# A helical minibinder against bacterial glutamyl-tRNA amidotransferase

The starting design was a 94-residue minibinder that laid its second and third helices against a helical surface of bacterial glutamyl-tRNA amidotransferase. Binding effects, like the structures and contacts, were all computed rather than measured.

Target: MAILDELNDALKEAMKTKEKAKLDAIRQVKSEIEEKRAEKGEDITDELVLGVIKSYVKKMTKAVEEYQSLGDRGTEMAEKIQFEIDFLGTWLPEQVSDEDVEKIVDEVLSEMGEVDISQMGKVIGAVMAKGDGIDGGTVSKIVKGKLS

Starting binder: ERRLTRRERRERRRVMRRLRRYRRILERLYRKAARASPREFRRYYREFKREFRRALRYVNRNAEALGDLADEILYMPLQMFIRVENLKEKIEER

Here is the predicted structure of the unmutated complex.
Amino acid sequence: MAILDELNDALKEAMKTKEKAKLDAIRQVKSEIEEKRAEKGEDITDELVLGVIKSYVKKMTKAVEEYQSLGDRGTEMAEKIQFEIDFLGTWLPEQVSDEDVEKIVDEVLSEMGEVDISQMGKVIGAVMAKGDGIDGGTVSKIVKGKLS
Amino acid sequence: ERRLTRRERRERRRVMRRLRRYRRILERLYRKAARASPREFRRYYREFKREFRRALRYVNRNAEALGDLADEILYMPLQMFIRVENLKEKIEER
């Protein structure tokens, strides 16, 4: 089971159904995958593919914010970009909201008792162990803020 | 799609010429950012973001002249935005 094969199958299906937004999304992700592979000199693994998809979706999410500030035409483009984000997100594990990440951090801190900032890595590790869709950058920011 | 008048075609060509200028500016800023030290990168990144936003506002203000092309045209700044964010990611990995 290879996610790259799933992307190739989805591309072929989108060509048959003439779904331009899906075609655009898959082609861009495949271009990013090849660039990352060439840069790293690695085989194309599911881990590499998922990492690329996650990174691309994150950048597209930043772009949505830029387009949404432009009025009606920008909102229409932002909706197209959001569709691509949602479509690519079907390969990603369920993402935990920032609010829910904070709740998980609070739970972990309660379980561990008295901790200080020197134990930040231990706290982060425990939080990341709670689930797959937890963003490590968000965890680090929240933990640092709570332990400072 | 309705045929464009001579005035409308002239205006569309003017808008497209300005957009090609934005494309060149963004491409130059991207190349400078790609060769920059981490400190210089921050300056070129800010300049890129400023010109990126100017390009988007220009397309939005001129959407009527662009008609159905406006959506396709908005994709150019998006692609350049993604490329510059890839550079930023690489810098942060170093």

Binder residues L56, L74, L78, F81 and I82 formed a hydrophobic center over a patch that included target M60, A63, Y67, L70 and M77. Around it, helix 2 made salt bridges with target E66, and the far end of helix 3 reached target K59 and K62. A script chose the edits, making each on the best design so far.

## Around target L70 and R73

The first mutant was N60A, in helix 2, where the asparagine had hydrogen-bonded to the backbone of target L70. It was predicted to be neutral and was not kept. Alanine only grazed L70, so the hydrogen bond was apparently dispensable in the starting design.

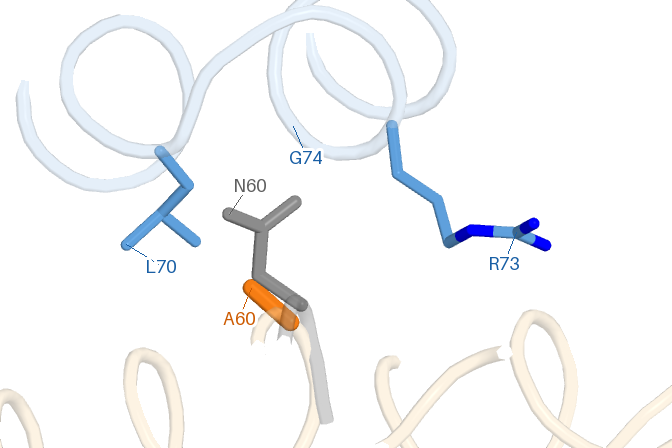
Binder edit N60A near target L70, R73 and G74, with the old side chain in gray, the new one in orange and target residues in blue. Each close-up shows one of several predicted models, with close polar atoms joined by dashes; the description keeps to bonds found in a majority of the models.

L74F changed a helix 3 leucine that lay against target Y67, R73 and M77 and hydrogen-bonded to Y67 through its backbone. This mutant scored above the start and became the best design so far. Phenylalanine kept those contacts, and its broad ring may have filled the space between the tyrosine and methionine more fully. Elsewhere, binder N60 gained a hydrogen bond to the backbone of target G74, and binder L56 reached target E66, while binder K49 lost its salt bridge there.

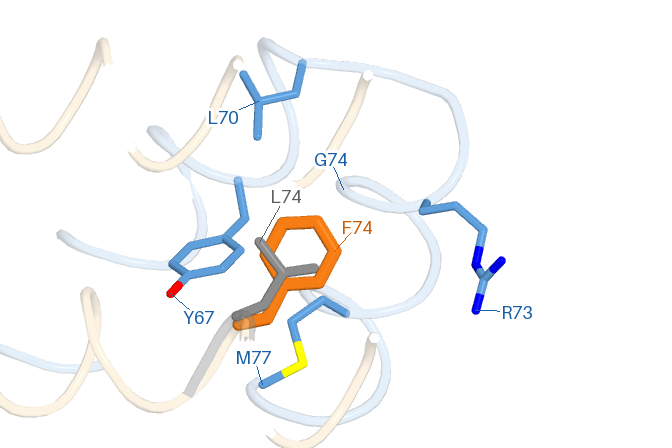
Binder edit L74F among target Y67, L70, R73, G74 and M77.

## Along the target helix from K62 to Y67

F81V replaced a helix 3 ring that rested on target K62 and A63. The predicted effect was negative. Valine hardly reached A63 and left K62 behind, probably because it was too short to span the gap.

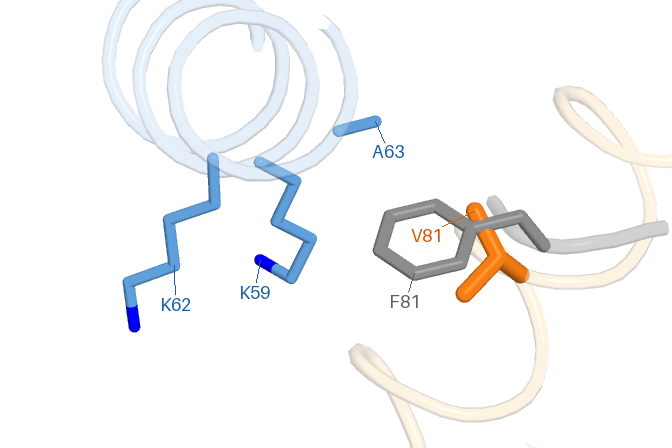
Binder edit F81V beside target K59, K62 and A63.

In helix 2, K49R altered a lysine that now only brushed target E66. The mutant scored level with the best design so far and was set aside. Arginine restored the salt bridge with E66 but also came near the positive charge of target K62, and the two effects may have canceled.

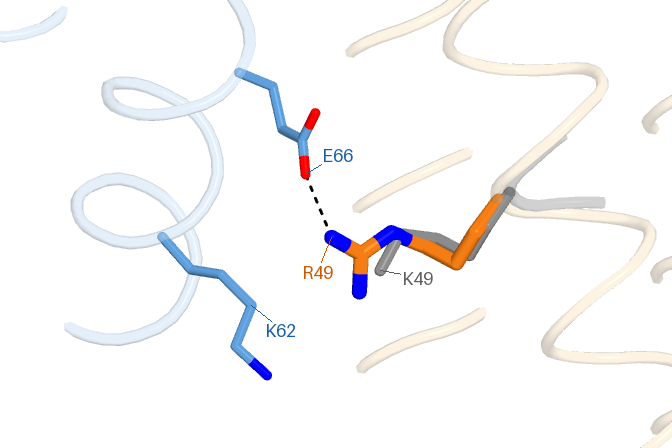
Binder edit K49R with target K62 and E66.

One turn along, binder F52 leaned on target E66. With F52H, the design was expected to be a weaker binder. Histidine made only slight contact with E66, and binder L78 lost its packing against target Y67. The smaller, more polar ring seemed to cover this edge of the patch less well.

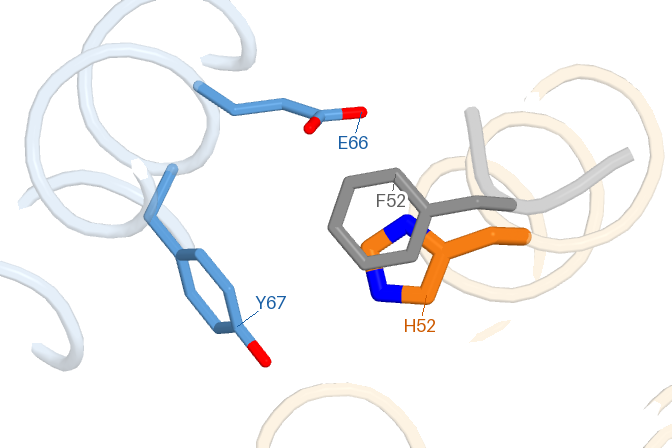
Binder edit F52H near target E66 and Y67.

L78I came next, at a central helix 3 leucine that touched target M60, Y67 and I81 and made a backbone hydrogen bond to Y67. It was predicted to be deleterious. Isoleucine touched the same residues, but the hydrogen bond was gone. Branching next to the backbone may have shifted how the helix sat, even though size and hydrophobicity were conserved.

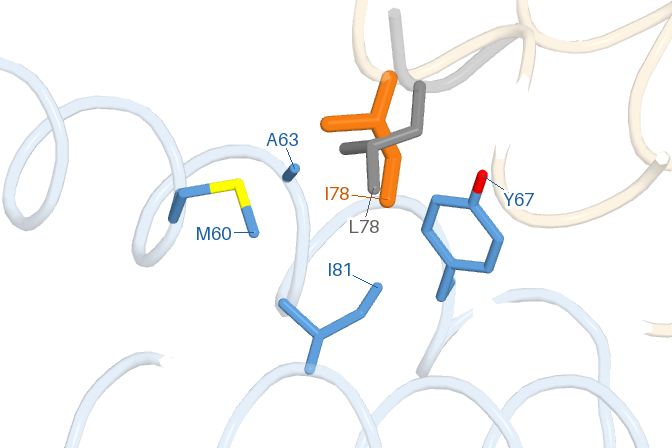
Binder edit L78I among target M60, A63, Y67 and I81.

## The binder's N-terminus

E1G removed the side chain of the binder's first residue, which had no lasting contact with the target. The predicted effect was negligible, and the edit was dropped. Glycine made no stable contact either, as might be expected away from the interface.

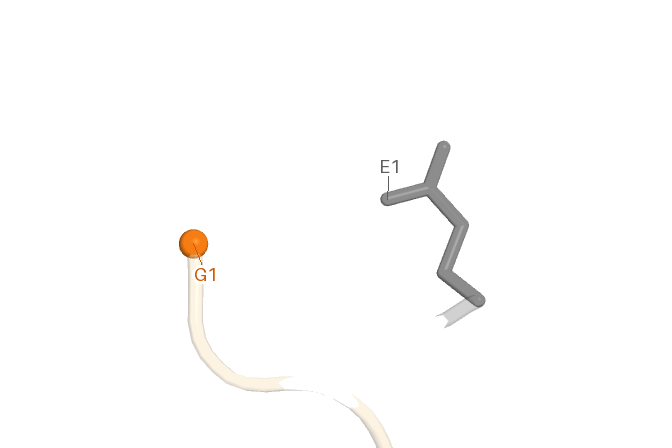
Binder edit E1G, with the old binder laid onto the new pose and no target residue close enough to draw.

## The flanks at target K62 and E66

F81L put leucine in place of the binder ring that covered target K62 and A63. It scored below the best design so far. Leucine held on to A63 but, like valine, missed K62. The site therefore seemed to need the reach or flat face of the ring, beyond simple hydrophobicity.

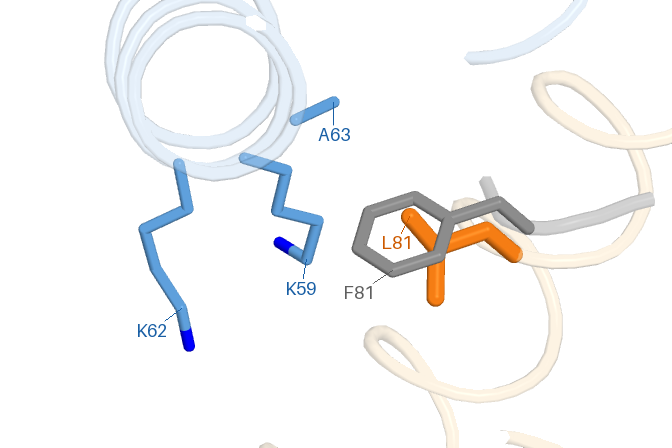
Binder edit F81L beside target K59, K62 and A63.

R53F exchanged a helix 2 arginine that was salt-bridged to target E66. The result was expected to be a weaker binder. Phenylalanine merely skimmed target E66 and S69, so the edit probably gave up a charge pair for very little packing.

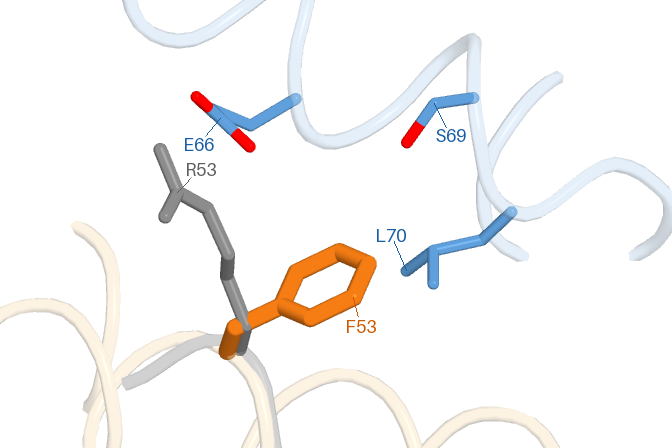
Binder edit R53F near target E66, S69 and L70.

Earlier in helix 2, Y45F took the hydroxyl off a tyrosine with no persistent target contact. It was predicted to be neutral and was not carried forward. The phenylalanine also stayed clear of the target, suggesting that the hydroxyl had no role at the interface.

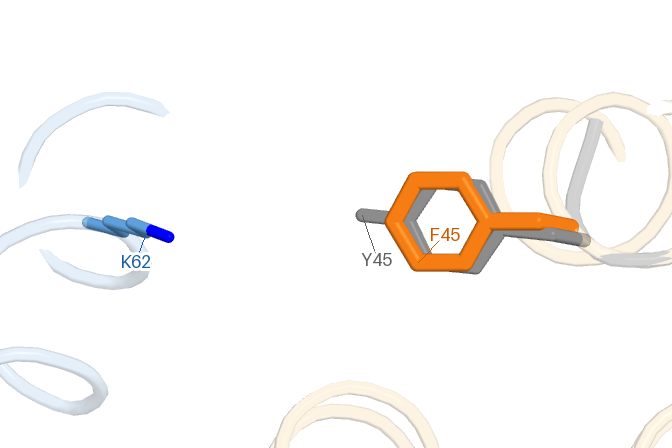
Binder edit Y45F with target K62.

E85R reversed the charge of a helix 3 glutamate that lay along target K59 and formed a salt bridge with target K62. Here the predicted effect was negative. Arginine still touched K59, but the salt bridge disappeared, and a positive side chain was probably a poor neighbor for these lysines.

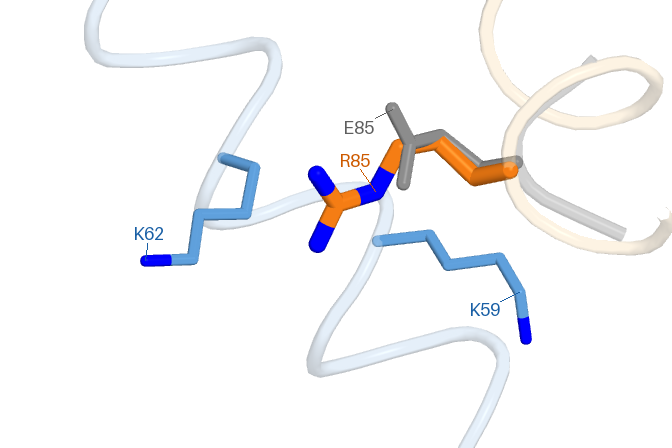
Binder edit E85R with target K59 and K62.

## The hydrophobic center around target Y67

L78P returned to the binder leucine that contacted target M60, Y67 and I81. This mutant scored far below the best design so far. Proline kept only the packing against Y67, without the backbone hydrogen bond, and binder N60 lost its hydrogen bonds to target R73 and G74. Proline probably both underfilled the site and strained the helix. Together with L78I, this pointed to a position sensitive to shape.

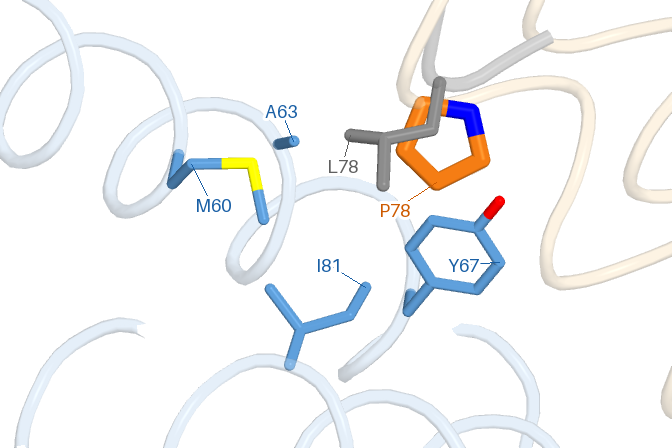
Binder edit L78P among target M60, A63, Y67 and I81.

L56F enlarged a helix 2 leucine that sat against target E66, Y67 and L70. It was predicted to be strongly deleterious. The ring touched Y67, L70 and target G74 but left E66, while binder F52 moved from E66 to Y67 and binder N60 lost its hold on L70. The extra bulk probably displaced helix 2, and the new contacts, including a restored salt bridge from binder K49 to E66, did not compensate.

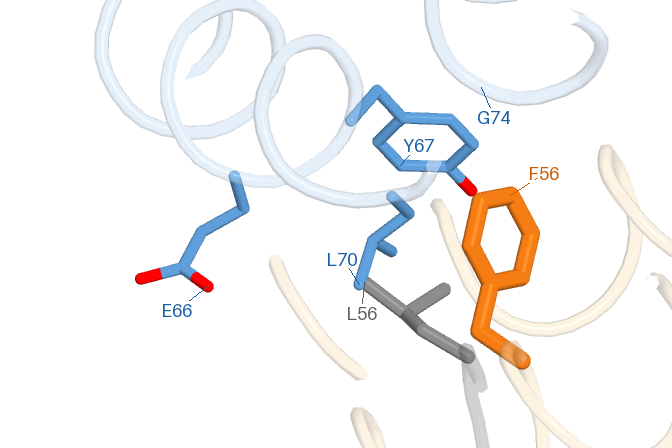
Binder edit L56F among target E66, Y67, L70 and G74.

## The polar patch around target K59

Near the end of helix 3, E89L replaced a glutamate that hydrogen-bonded to target S55 and both touched and salt-bridged target K59. The mutant was expected to be a weaker binder. Leucine retained the packing against K59 but could make neither polar interaction, which likely explained the loss.

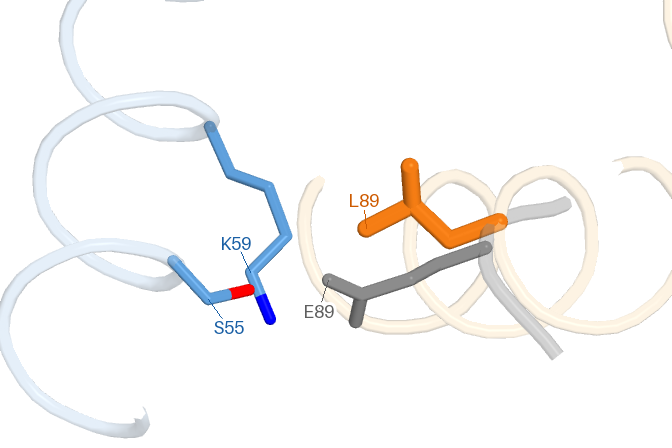
Binder edit E89L with target S55 and K59.

N86E added a charge where the binder's asparagine had hydrogen-bonded to target E32 and K59. It scored below the best design so far. Glutamate formed a salt bridge with K59 but also sat close to the negative E32. A neutral amide, able to donate and accept hydrogen bonds, appeared better suited to a spot between opposite charges.

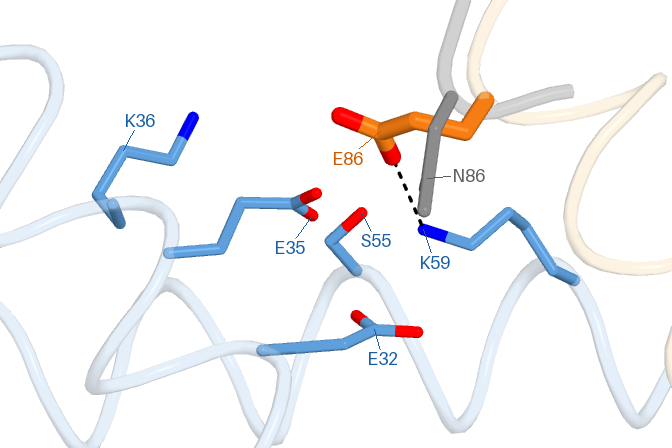
Binder edit N86E near target E32, E35, K36, S55 and K59.

E85A shortened the binder glutamate that touched target K59 and paired with target K62. Its predicted effect was negative. Alanine stayed in contact with K59 but had no charge to offer K62. Since both alanine and arginine fared worse, the missing salt bridge was the likely common cause.

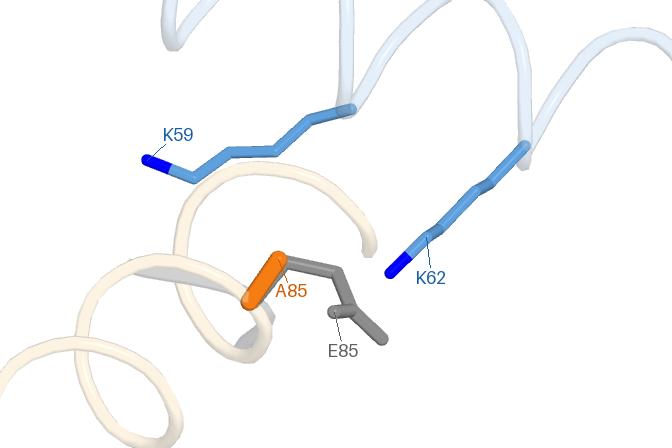
Binder edit E85A with target K59 and K62.

## Helix 3 beside target Y67

P77F replaced a helix 3 proline that had only a glancing contact with target Y67. The edit was predicted to be beneficial, and this mutant became the best design so far. Phenylalanine was just as marginal against Y67, so its own contacts did not explain the gain. Removing proline may have let the helix settle differently. Elsewhere, binder F52 reached Y67, binder N60 hydrogen-bonded to the backbone of target G71, and the backbone of binder G67 bonded to target R73, while binder L56 left target E66.

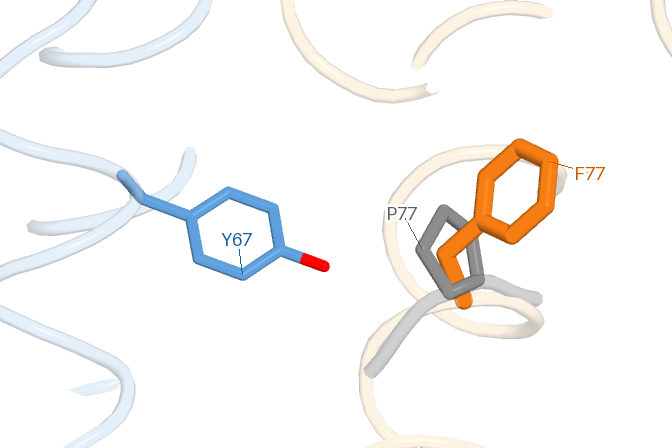
Binder edit P77F beside target Y67.

## What the predictions favored at this target

The best design overall carried L74F and P77F. It scored far above the start, and its interface was predicted with confidence.

Final binder: ERRLTRRERRERRRVMRRLRRYRRILERLYRKAARASPREFRRYYREFKREFRRALRYVNRNAEALGDLADEIFYMFLQMFIRVENLKEKIEER

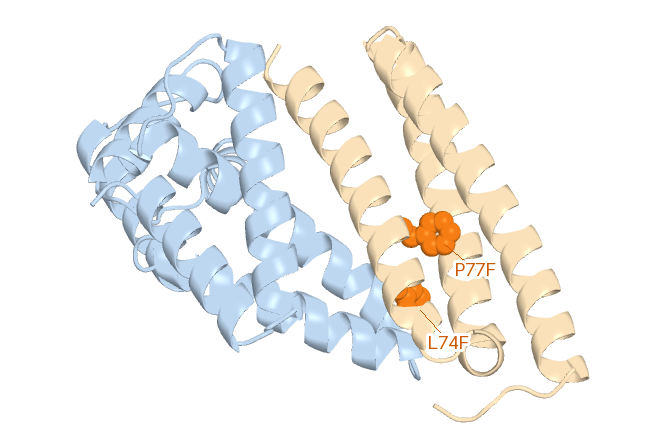
The whole final complex, with the target in pale blue, the binder in pale orange and side chains that differ from the start as orange spheres.

The predictions favored a closely fitted hydrophobic center around target Y67, with leucine at binder positions 56 and 78 and phenylalanine at 52, 74 and 81. They also preferred phenylalanine to proline at binder position 77, apparently for an indirect reason.

At the rim, they favored matching the target's charges: binder R53 for target E66, binder E85 for target K62, binder E89 for target S55 and K59, and a neutral binder N86 between target E32 and K59. Binder positions 1, 45, 49 and 60 tolerated the one edit tried at each.

The changes to avoid, going by these predictions, were above all proline at binder position 78 and a bulky ring at 56. Isoleucine at 78, smaller side chains at 52 or 81, a negative charge at 86, and loss of the charge pairs at 53, 85 or 89 were also disfavored.